# Reading a nanobody interface, one mutation at a time

The target is a protein-glutamate methylesterase from Sulfurimonas, and the binder is a nanobody; residues are numbered sequentially along each chain.

Target sequence: MLENSQLERVILIGASTGGPGQIEKIIKALPKLKHTTIIIAQHMALDFIASFVKRLGEHSSNSIHIIENALRLRAGEIYICQGITTIHSTNVGLEFHLTCSKEYKYNPDINALFSSFAPFVKSYKTLGIILTGIGDDGVSGCKELSLMGARTITQTQESAIVDGMPLRARQSIESIEIDDTNGIKNKIMEFCN

Starting nanobody: QVQLQESGGGLVQAGDSLRLSCAASGRTSSIQAYGWFRQAPGKEREFVAGIYRLVDITHYADFVKGRFTISRDNVKNTVYLQMNSLKPEDTAVYYCAADALGFVEDFSEISDYWGQGTQVTVSS

Folding the sequences together gives this model.
């Protein structure tokens, strides 16, 4: 039985209104991942997360996991947030921590996830992606990733279902790449190579 | 769980106006989008209009041609269909629907929750 591959690349995706369909298009197109993990924070009520994961898994070449507290990040896996999620180092790798803190506005909170990964950008090739949504959650966390050297991408106005989060990302993050949904999908596939 | 209940249907004459209402109850904060659909006797159900719950982004079927307007009141958890310049071809049962998971980018594919329908009959 082959061991899991070494984790080399991490993709973080944040989305709100209009996100599930675009995430599904991306996940459906992916080949079996090897050295990359993908972590998705989609604004969605907690009791719908299991249905979201089941739907995404129906046509995916990759296993899709609901994040649980202290779950290890493993290469070749796709993870879906189900609460306020942050990433922390251990002596053997990275793991997820879930929190019940009331100081966060969103559940999951995209900024909390993205910001928690900023210390690790120097250790893993990192891609931060802001997709369609209302408001600005994820933008400040994505900026932190960018300042640490991560590649960042957001949507054009035309491809976003709701151009709130993508607009604010374009305005706030100088180096962010801008593409339509199909272009972002293709850049994800290139990044995974 | 979300429940949807339509009202406001009835018998009207061609050229008249009618306003349909759809009251949502239960876990309404989970709703991402609303849609109106209709089904005439012997025909398949077809999309009429859709709107997101939290933004004023709407879409209409081509046959509407500016005659119908979808709107919502999130305080009352109610979505409306204002139907003007009604034609006999608009005769159908009108259904309210809601999308809770957000996978649909095309409102015509909303399918998570459905109301029971309200009859609209437009006479010559």
């Amino acid at each position: 039985m082959l061991e899991n591959s070494q984790l080399e690349r991490v993709i973080l995706i944040g989305a709100s209104t209009g996100g599930p369909g675009q995430i599904e298009k991306i996940i459906k197109a992916l080949p079996k991942l090897k050295h990359t993990t993908i972590i998705i924070a989609q604004h969605m009520a907690l009791d719908f997360i299991a249905s979201f994961v089941k739907r995404l898994g129906e046509h995916s070449s990759n296993s899709i996991h609901i994040i649980e507290n202290a779950l290890r990040l493993r290469a070749g896996e796709i993870y879906i947030c189900q609460g306020i999620t942050t990433i922390h180092s251990t002596n053997v790798g990275l793991e997820f921590h879930l929190t019940c803190s009331k100081e966060y506005k969103y559940n999951p909170d995209i900024n909390a996830l993205f910001s928690s990964f900023a210390p690790f950008v120097k250790s893993y090739k990192t891609l931060g992606i802001i997709l369609t949504g209302i408001g600005d959650d994820g933008v400040s966390g994505c900026k932190e990733l960018s300042l640490m050297g991560a590649r960042t991408i957001t949507q054009t106005q035309e491809s976003a279902i709701v151009d709130g989060m993508p607009l604010r990302a374009r305005q706030s993050i100088e180096s962010i790449e801008i593409d339509d949904t199909n272009g972002i999908k293709n850049k994800i596939m290139e990044f995974c190579n | 769980q979300v429940q949807l209940q339509e009202s406001g249907g009835g018998l009207v004459q061609a050229g008249d106006s009618l306003r349909l209402s759809c009251a949502a109850s239960g876990r309404t904060s989970s709703i991402q989008a609303y849609g109106w659909f209709r089904q005439a006797p012997g025909k398949e159900r077809e999309f009429v209009a859709g709107i997101y719950r939290l933004v004023d982004i709407t879409h209409y079927a081509d046959f509407v041609k500016g005659r119908f307007t979808i709107s919502r009141d999130n305080v009352k958890n109610t979505v409306y269909l204002q139907m003007n310049s009604l034609k006999p071809e608009d005769t159908a049962v009108y259904y309210c629907a809601a999308d809770a998971l957000g996978f649909v980018e095309d409102f015509s594919e909303i399918s998570d929750y459905w109301g029971q329908g309200t009859q609209v009959t437009v006479s010559s």

Every structure here, and every verdict on binding, is computed from a modelled interface rather than measured, so whether any of these designs really binds is unknown.

## 1. I110Y

The first variant changes I110, in the binder's CDR3, to tyrosine, and the modelled interface improves over the starting design, our first reference. I110 has no steady contact with the target, whereas Y110 packs against target R55. Nearby, binder Y52 gains G18, I57 gains I161 and L101 gains M44, while S30 loses F48, F103 loses L56 and E105 loses its hydrogen bond to the backbone of Q22. The larger aromatic side chain probably helps by giving R55 a surface to rest on. I110Y becomes the reference.

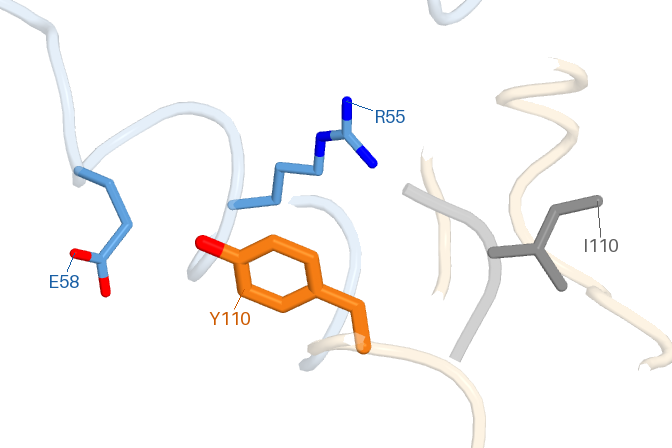
I110Y beside target residues R55 and E58, with the old side chain in gray, the new one in orange and the target in blue. These views use one predicted model apiece and draw its polar contacts as dashes; the text goes by what most predictions agree on, which may be fewer bonds.

## 2. D106Y + Y110L

Two CDR3 mutations come together here, D106Y and Y110L, and the modelled interaction gets much weaker. In the reference, D106 forms a salt bridge with target R55 and its backbone hydrogen-bonds to the same residue. Y106 only grazes R55 and G21, and L110 loses the packing on R55 that Y110 supplied. Tyrosine has no negative charge to offer an arginine, which likely contributes, but this pair cannot show which mutation costs more. The reference stays as it was.

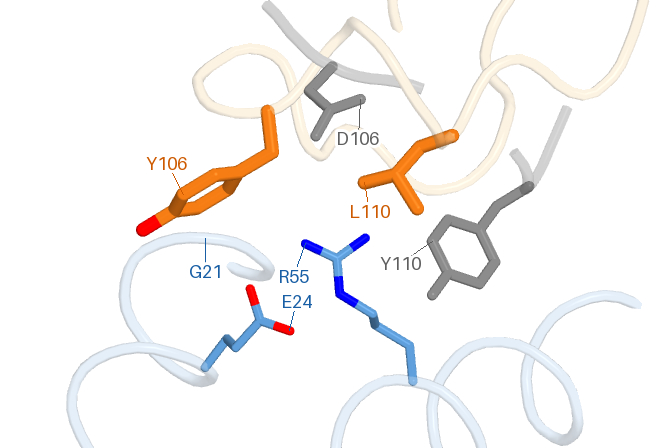
D106Y and Y110L, with target residues G21, E24 and R55.

## 3. A100V + E105M

Both mutations, A100V and E105M, sit in CDR3, and with them the modelled interface deteriorates. V100 packs on target F48 just as A100 does. M105 makes only slight contact with G18 and I161, where E105 had no steady partner. Elsewhere, R27 and S30 gain packing on F48, but Y52 loses G18, I57 trades I161 for V162, and the backbone of D106 loses its hydrogen bond to R55. That last loss may matter, though the pair leaves the blame undivided. The reference is unchanged.

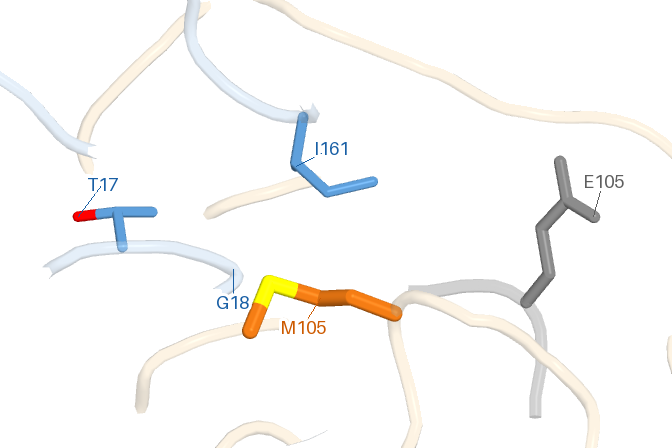
E105M near target residues T17, G18 and I161.

## 4. Q32E

Q32 lies in CDR1, and exchanging it for glutamate makes the modelled interaction weaker. The side chain of Q32 hydrogen-bonds to the backbone of target H43. E32 keeps no such bond and merely brushes T17 and G18. The mutation swaps a neutral polar group for a charged one, and the lost hydrogen bond is the likeliest reason for the decline. We continue from the same reference.

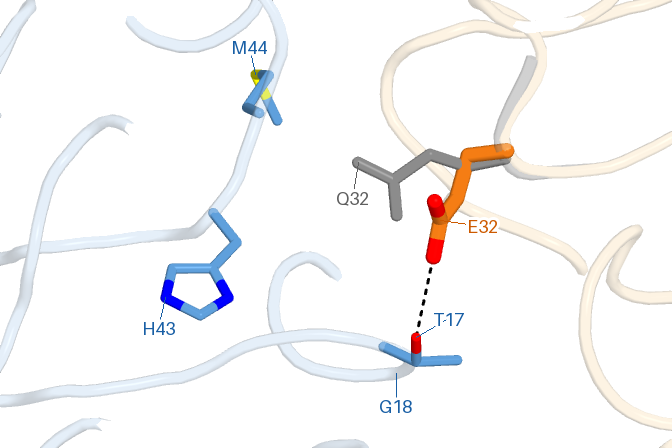
Q32E, shown with target residues T17, G18, H43 and M44.

## 5. D56G + A100V

This variant joins D56G in CDR2 to A100V in CDR3, and the modelled interface improves. Position 56 has no steady target contact before or after. V100 packs on F48, as A100 did, with a somewhat larger hydrophobic side chain. Around them, S30 regains F48 and Y110 adds packing on K54, while L54 loses I134 and D106 now sits close to E24, a residue of like charge. Valine's extra bulk against F48 may help, but D56G also removes a charge, and nothing here separates the two. Both mutations are carried forward in the new reference.

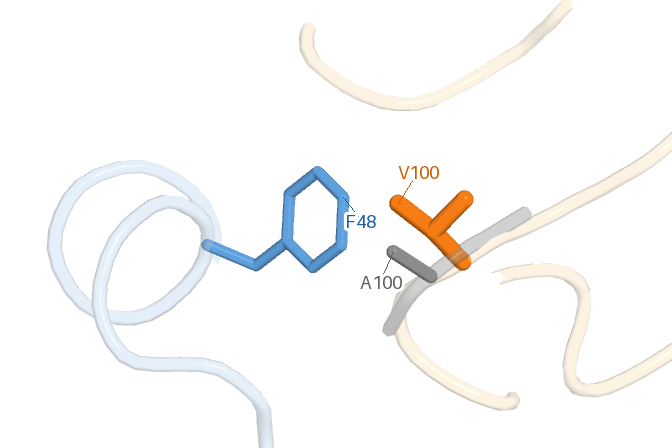
A100V facing target residue F48.

## 6. G102W + S108Y

Here two small CDR3 residues become large aromatic ones, G102W and S108Y, and the modelled interaction weakens severely. In the reference, G102 lies lightly against target P20 and S108 packs on R55. The model cannot place either W102 or Y108 with confidence, so their new contacts can't be read. A plausible inference is that the added bulk does not fit where small residues sat close to the target, but the pair does not say which aromatic does the harm. The reference holds.

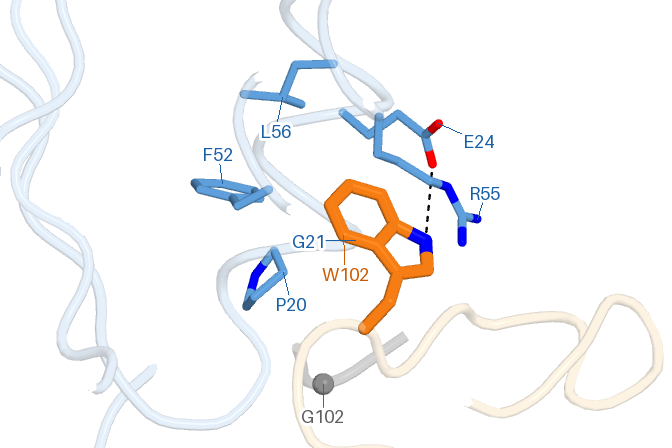
G102W among target residues P20, G21, E24, F52, R55 and L56.

## 7. V55Q + H59N

With V55Q and H59N, both in CDR2, the modelled interface deteriorates badly. V55 packs on target I134 and V162, a hydrophobic pairing. Q55 instead turns to T17, packing on it and forming a hydrogen bond. H59 has only a light touch on I161, and N59 has no steady contact. Y52 gains T17, while Y110 loses K54. The new hydrogen bond evidently does not compensate; giving up hydrophobic contact for a polar side chain is the likely cost, though H59N may share in it. The earlier design remains the reference.

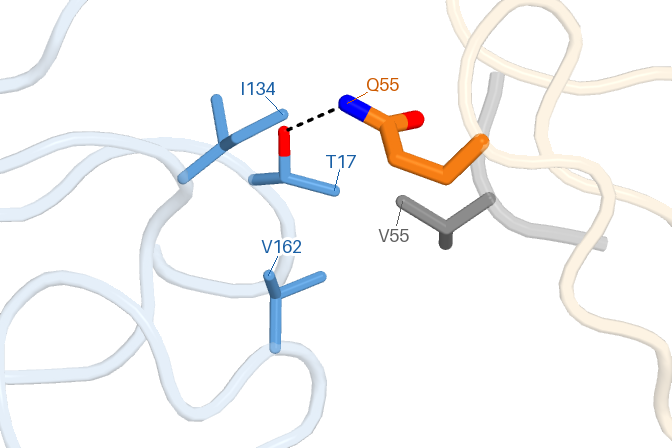
V55Q with target residues T17, I134 and V162.

## 8. E109D

E109 is a CDR3 residue with no steady target contact, and shortening it to aspartate makes the modelled interaction much weaker. This is surprising at first sight, because D109 gains a salt bridge with target R55. At the same time, though, the backbone of D106 loses its hydrogen bond to R55, and Y110 loses its packing on K54. Perhaps the new salt bridge disturbs an arrangement around R55 that already worked. The reference does not change.

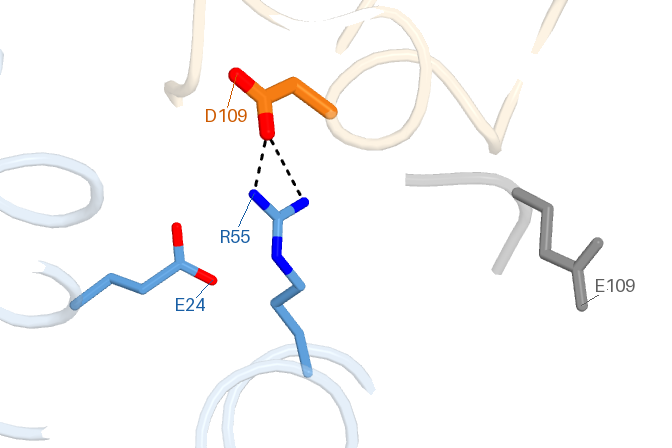
E109D with target residues E24 and R55.

## 9. V104N

V104, also in CDR3, becomes asparagine, and the modelled interface gets worse. Neither side chain has a steady contact with the target, so any effect is indirect. The neighbors rearrange: Y52 exchanges G18 for T17, L54 gains I134, F103 gains L56, I57 loses I161 and L101 loses F52. With gains and losses this mixed, the contacts do not clearly explain the result. The reference is kept.

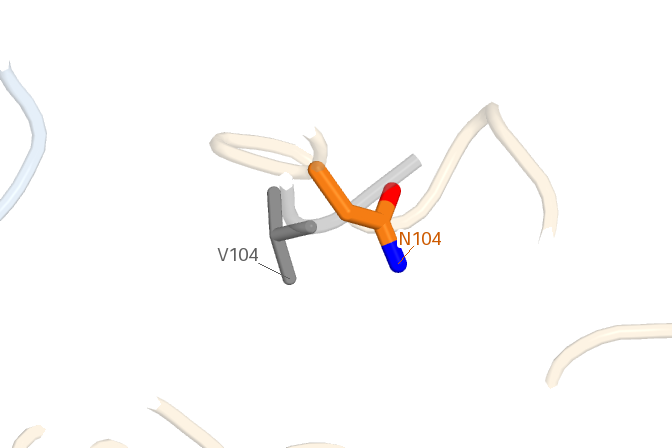
V104N, a position with no target residue near enough to be drawn.

## 10. Q32E + E109D

Two mutations seen earlier now appear together, Q32E in CDR1 and E109D in CDR3, and again the modelled interaction is weaker than the reference's. In the current reference, Q32 no longer holds a steady contact, and E32 finds none either. D109 is also without one this time, so the salt bridge to R55 seen with E109D alone is absent. Y52 gains T17 and I57 gains V162. No contact is listed as lost, so the contacts leave the decline unexplained. Neither mutation is carried forward.

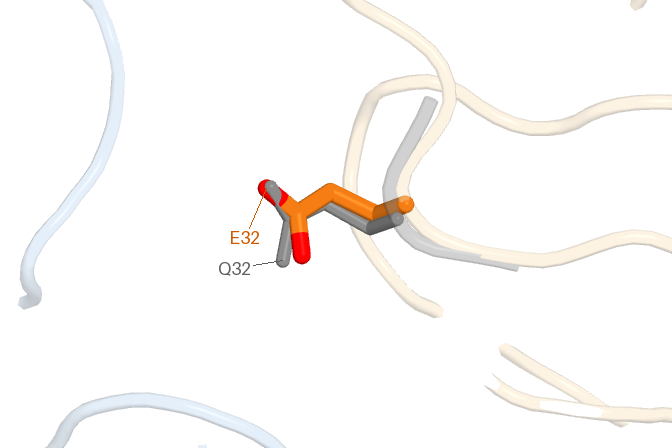
Q32E in the paired variant, with no target residue near enough to be drawn.

## 11. E105M

E105M is now tried by itself, and the modelled interface deteriorates sharply. M105 packs on target Q22 and I161, where E105 had no steady contact, so locally the mutation looks like a gain. The trouble lies next door: D106 loses both its salt bridge and its backbone hydrogen bond to R55. The likely lesson is that new hydrophobic contact at 105 does not repay the loss of the charged pairing at 106. The reference stands.

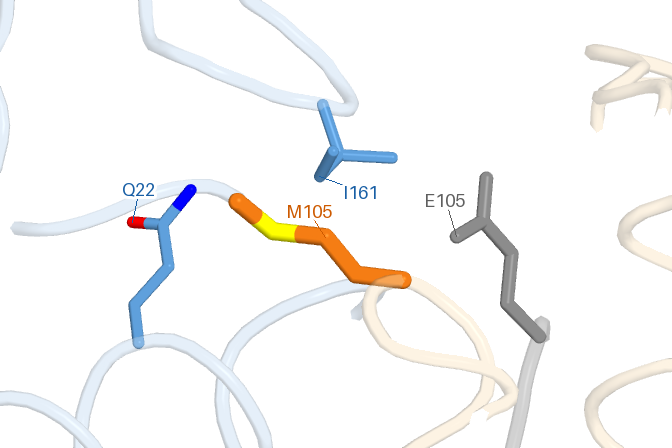
E105M with target residues Q22 and I161.

## 12. Y52G + G102K

Y52G in CDR2 is combined with G102K in CDR3, and the modelled interaction becomes far weaker. Y52 packs on target G18 and I161, and G102 touches P20 lightly. Neither G52 nor K102 is placed reliably by the model. Glycine has no side chain with which to replace the tyrosine's packing, a probable part of the loss, but the lysine could contribute too. The reference remains in force.

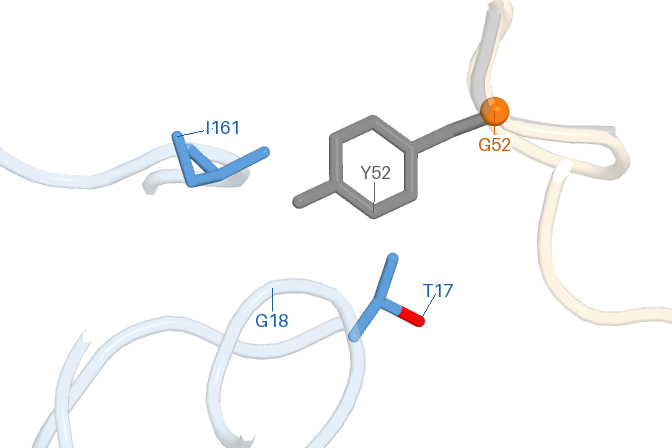
Y52G near target residues T17, G18 and I161.

## 13. R27F

Replacing R27 in CDR1 with phenylalanine causes a large deterioration in the modelled interface. R27 does two jobs: it forms a salt bridge with target D47 and packs on F48. F27 has no steady contact with either. Y52 also loses G18, the backbone of D106 its hydrogen bond to R55, and Y110 its packing on K54. Phenylalanine carries no positive charge to pair with D47, which probably accounts for much of the change. R27 stays in the reference.

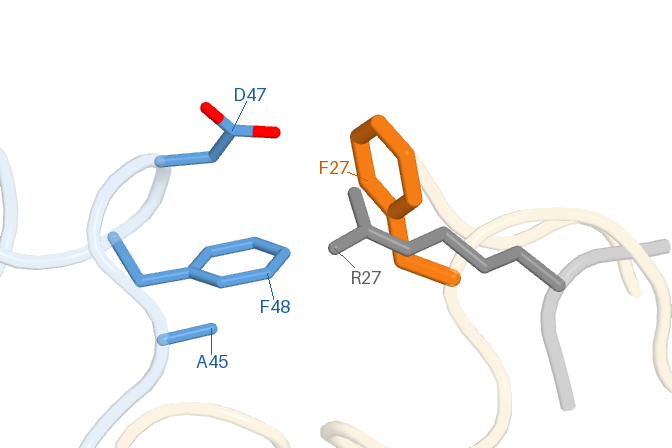
R27F with target residues A45, D47 and F48.

## 14. L101D

L101 sits in CDR3, and with aspartate in its place the modelled interaction gets drastically weaker. The leucine packs on target M44, F48, S51 and F52, a largely hydrophobic surface. The model gives D101 no dependable position. A negatively charged side chain is a poor match for such a surface, which is the simplest explanation. The reference keeps its leucine.

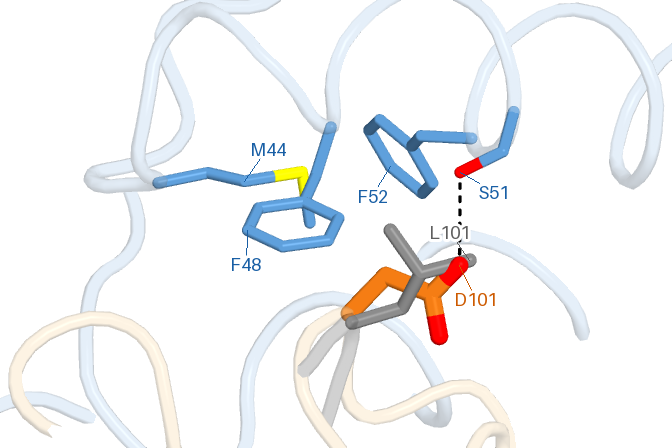
L101D with target residues M44, F48, S51 and F52.

## 15. F107K + E109D

F107K and E109D, both in CDR3, are made together, and the modelled interface is much worse for it. F107 only skims target R55, and K107 has no steady contact; nor does residue 109, before or after. Y52 gains T17, but I57 loses I161, Y110 loses K54 and the backbone of D106 loses its bond to R55. A lysine near R55 brings like charges together, which may hurt, yet E109D alone was also strongly unfavorable, so F107K cannot be judged separately. The reference is unaltered.

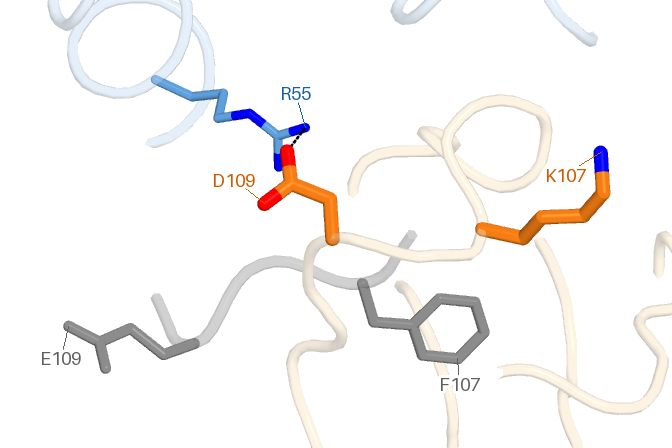
F107K and E109D beside target residue R55.

## 16. I57V + E105M

I57V in CDR2 joins E105M in CDR3, and the modelled interaction weakens greatly. I57 packs on target I161, which the smaller V57 barely reaches. M105 packs on I161 instead. The whole pose shifts, D106 loses its salt bridge and backbone hydrogen bond to R55, and Y110 loses K54. Since E105M alone gave a similarly large decline along with the same D106 losses, the share due to I57V is unknown. We keep the reference.

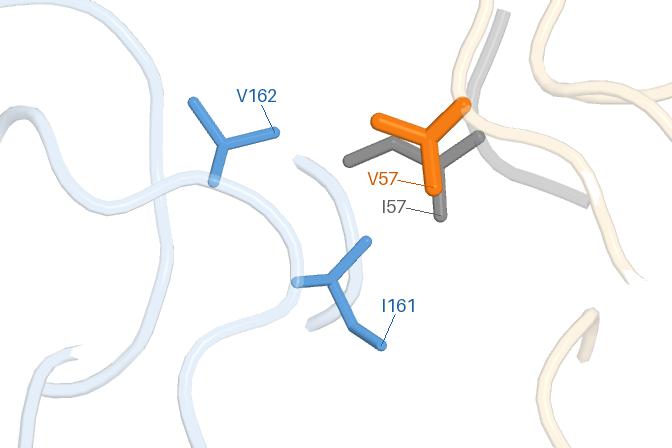
I57V with target residues I161 and V162.

## 17. D106V

D106V removes the charge at this CDR3 position, and the modelled interface deteriorates strongly. D106 packs on target R55, forms a salt bridge with it and hydrogen-bonds to it through its backbone, despite sitting close to the like-charged E24. V106 has only faint contact with E24 and R55. Relief from E24 seems worth less than the attraction to R55 that a neutral valine cannot provide. The aspartate remains in the reference.

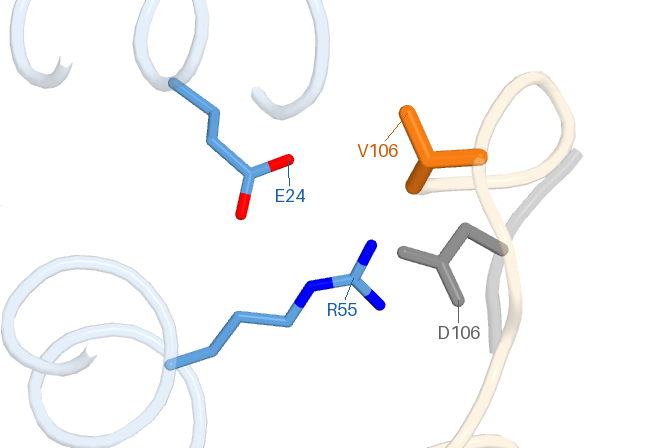
D106V with target residues E24 and R55.

## 18. L101A

L101 is mutated again, this time to alanine, and the modelled interaction is once more far weaker. The packing on target M44, F48, S51 and F52 disappears from view, because the model does not settle A101 in a trustworthy position. Alanine is hydrophobic but much smaller, so the inference is that this site needs size as well as greasiness. The reference is not replaced.

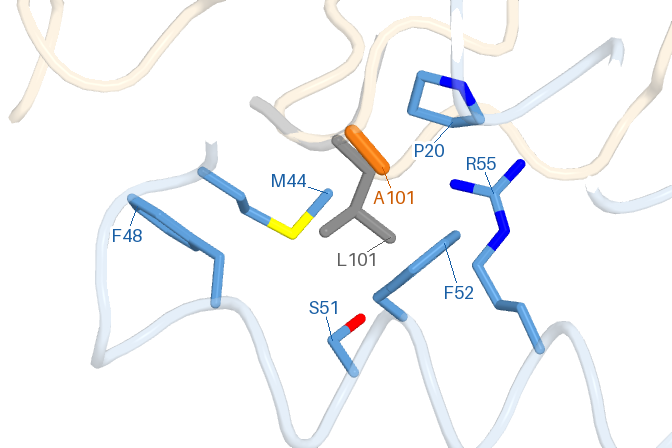
L101A with target residues P20, M44, F48, S51, F52 and R55.

## The best design

The best design overall is the reference set by D56G + A100V, which also carries I110Y. Its modelled interface is far better than the starting design's, and the prediction is held with moderate confidence.

Final nanobody: QVQLQESGGGLVQAGDSLRLSCAASGRTSSIQAYGWFRQAPGKEREFVAGIYRLVGITHYADFVKGRFTISRDNVKNTVYLQMNSLKPEDTAVYYCAADVLGFVEDFSEYSDYWGQGTQVTVSS

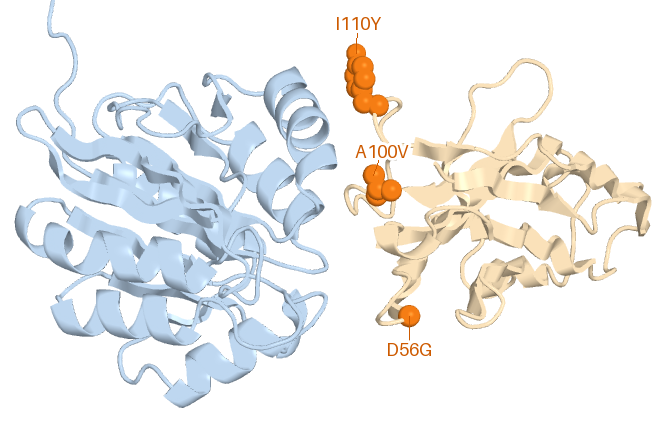
The whole final complex, with the target in pale blue, the binder in pale orange and the side chains that differ from the start as orange spheres.

## What this target wants from a binder

The predictions favor a binder that meets the target's helices with a hydrophobic CDR3 flanked by well-placed charges. At 101, they favor a large hydrophobic side chain against M44, F48 and F52; both alanine and aspartate fail badly there. At 106, they favor a negative charge facing R55, since valine alone is strongly unfavorable and tyrosine fares no better in a pair. At 27, they favor a positive charge that can meet D47.

Tyrosine at 110 is supported by a variant of its own, with its ring against R55. Valine at 100 packs on F48 and belongs to the best design, but its benefit was never separated from that of D56G. In CDR2, Y52, V55 and I57 pack around G18, I134, I161 and V162, which suggests aromatic or hydrophobic side chains. Each was changed only alongside another mutation, so that advice is tentative, as is the hint that 102 and 108 should stay small.

The predictions also advise against judging a mutation by its own contacts alone. E105M and E109D each gain a contact when made singly, yet each is strongly unfavorable as contacts at D106 are lost. Positions 104 and 32 also look better left as they are, although the contacts do not fully explain why.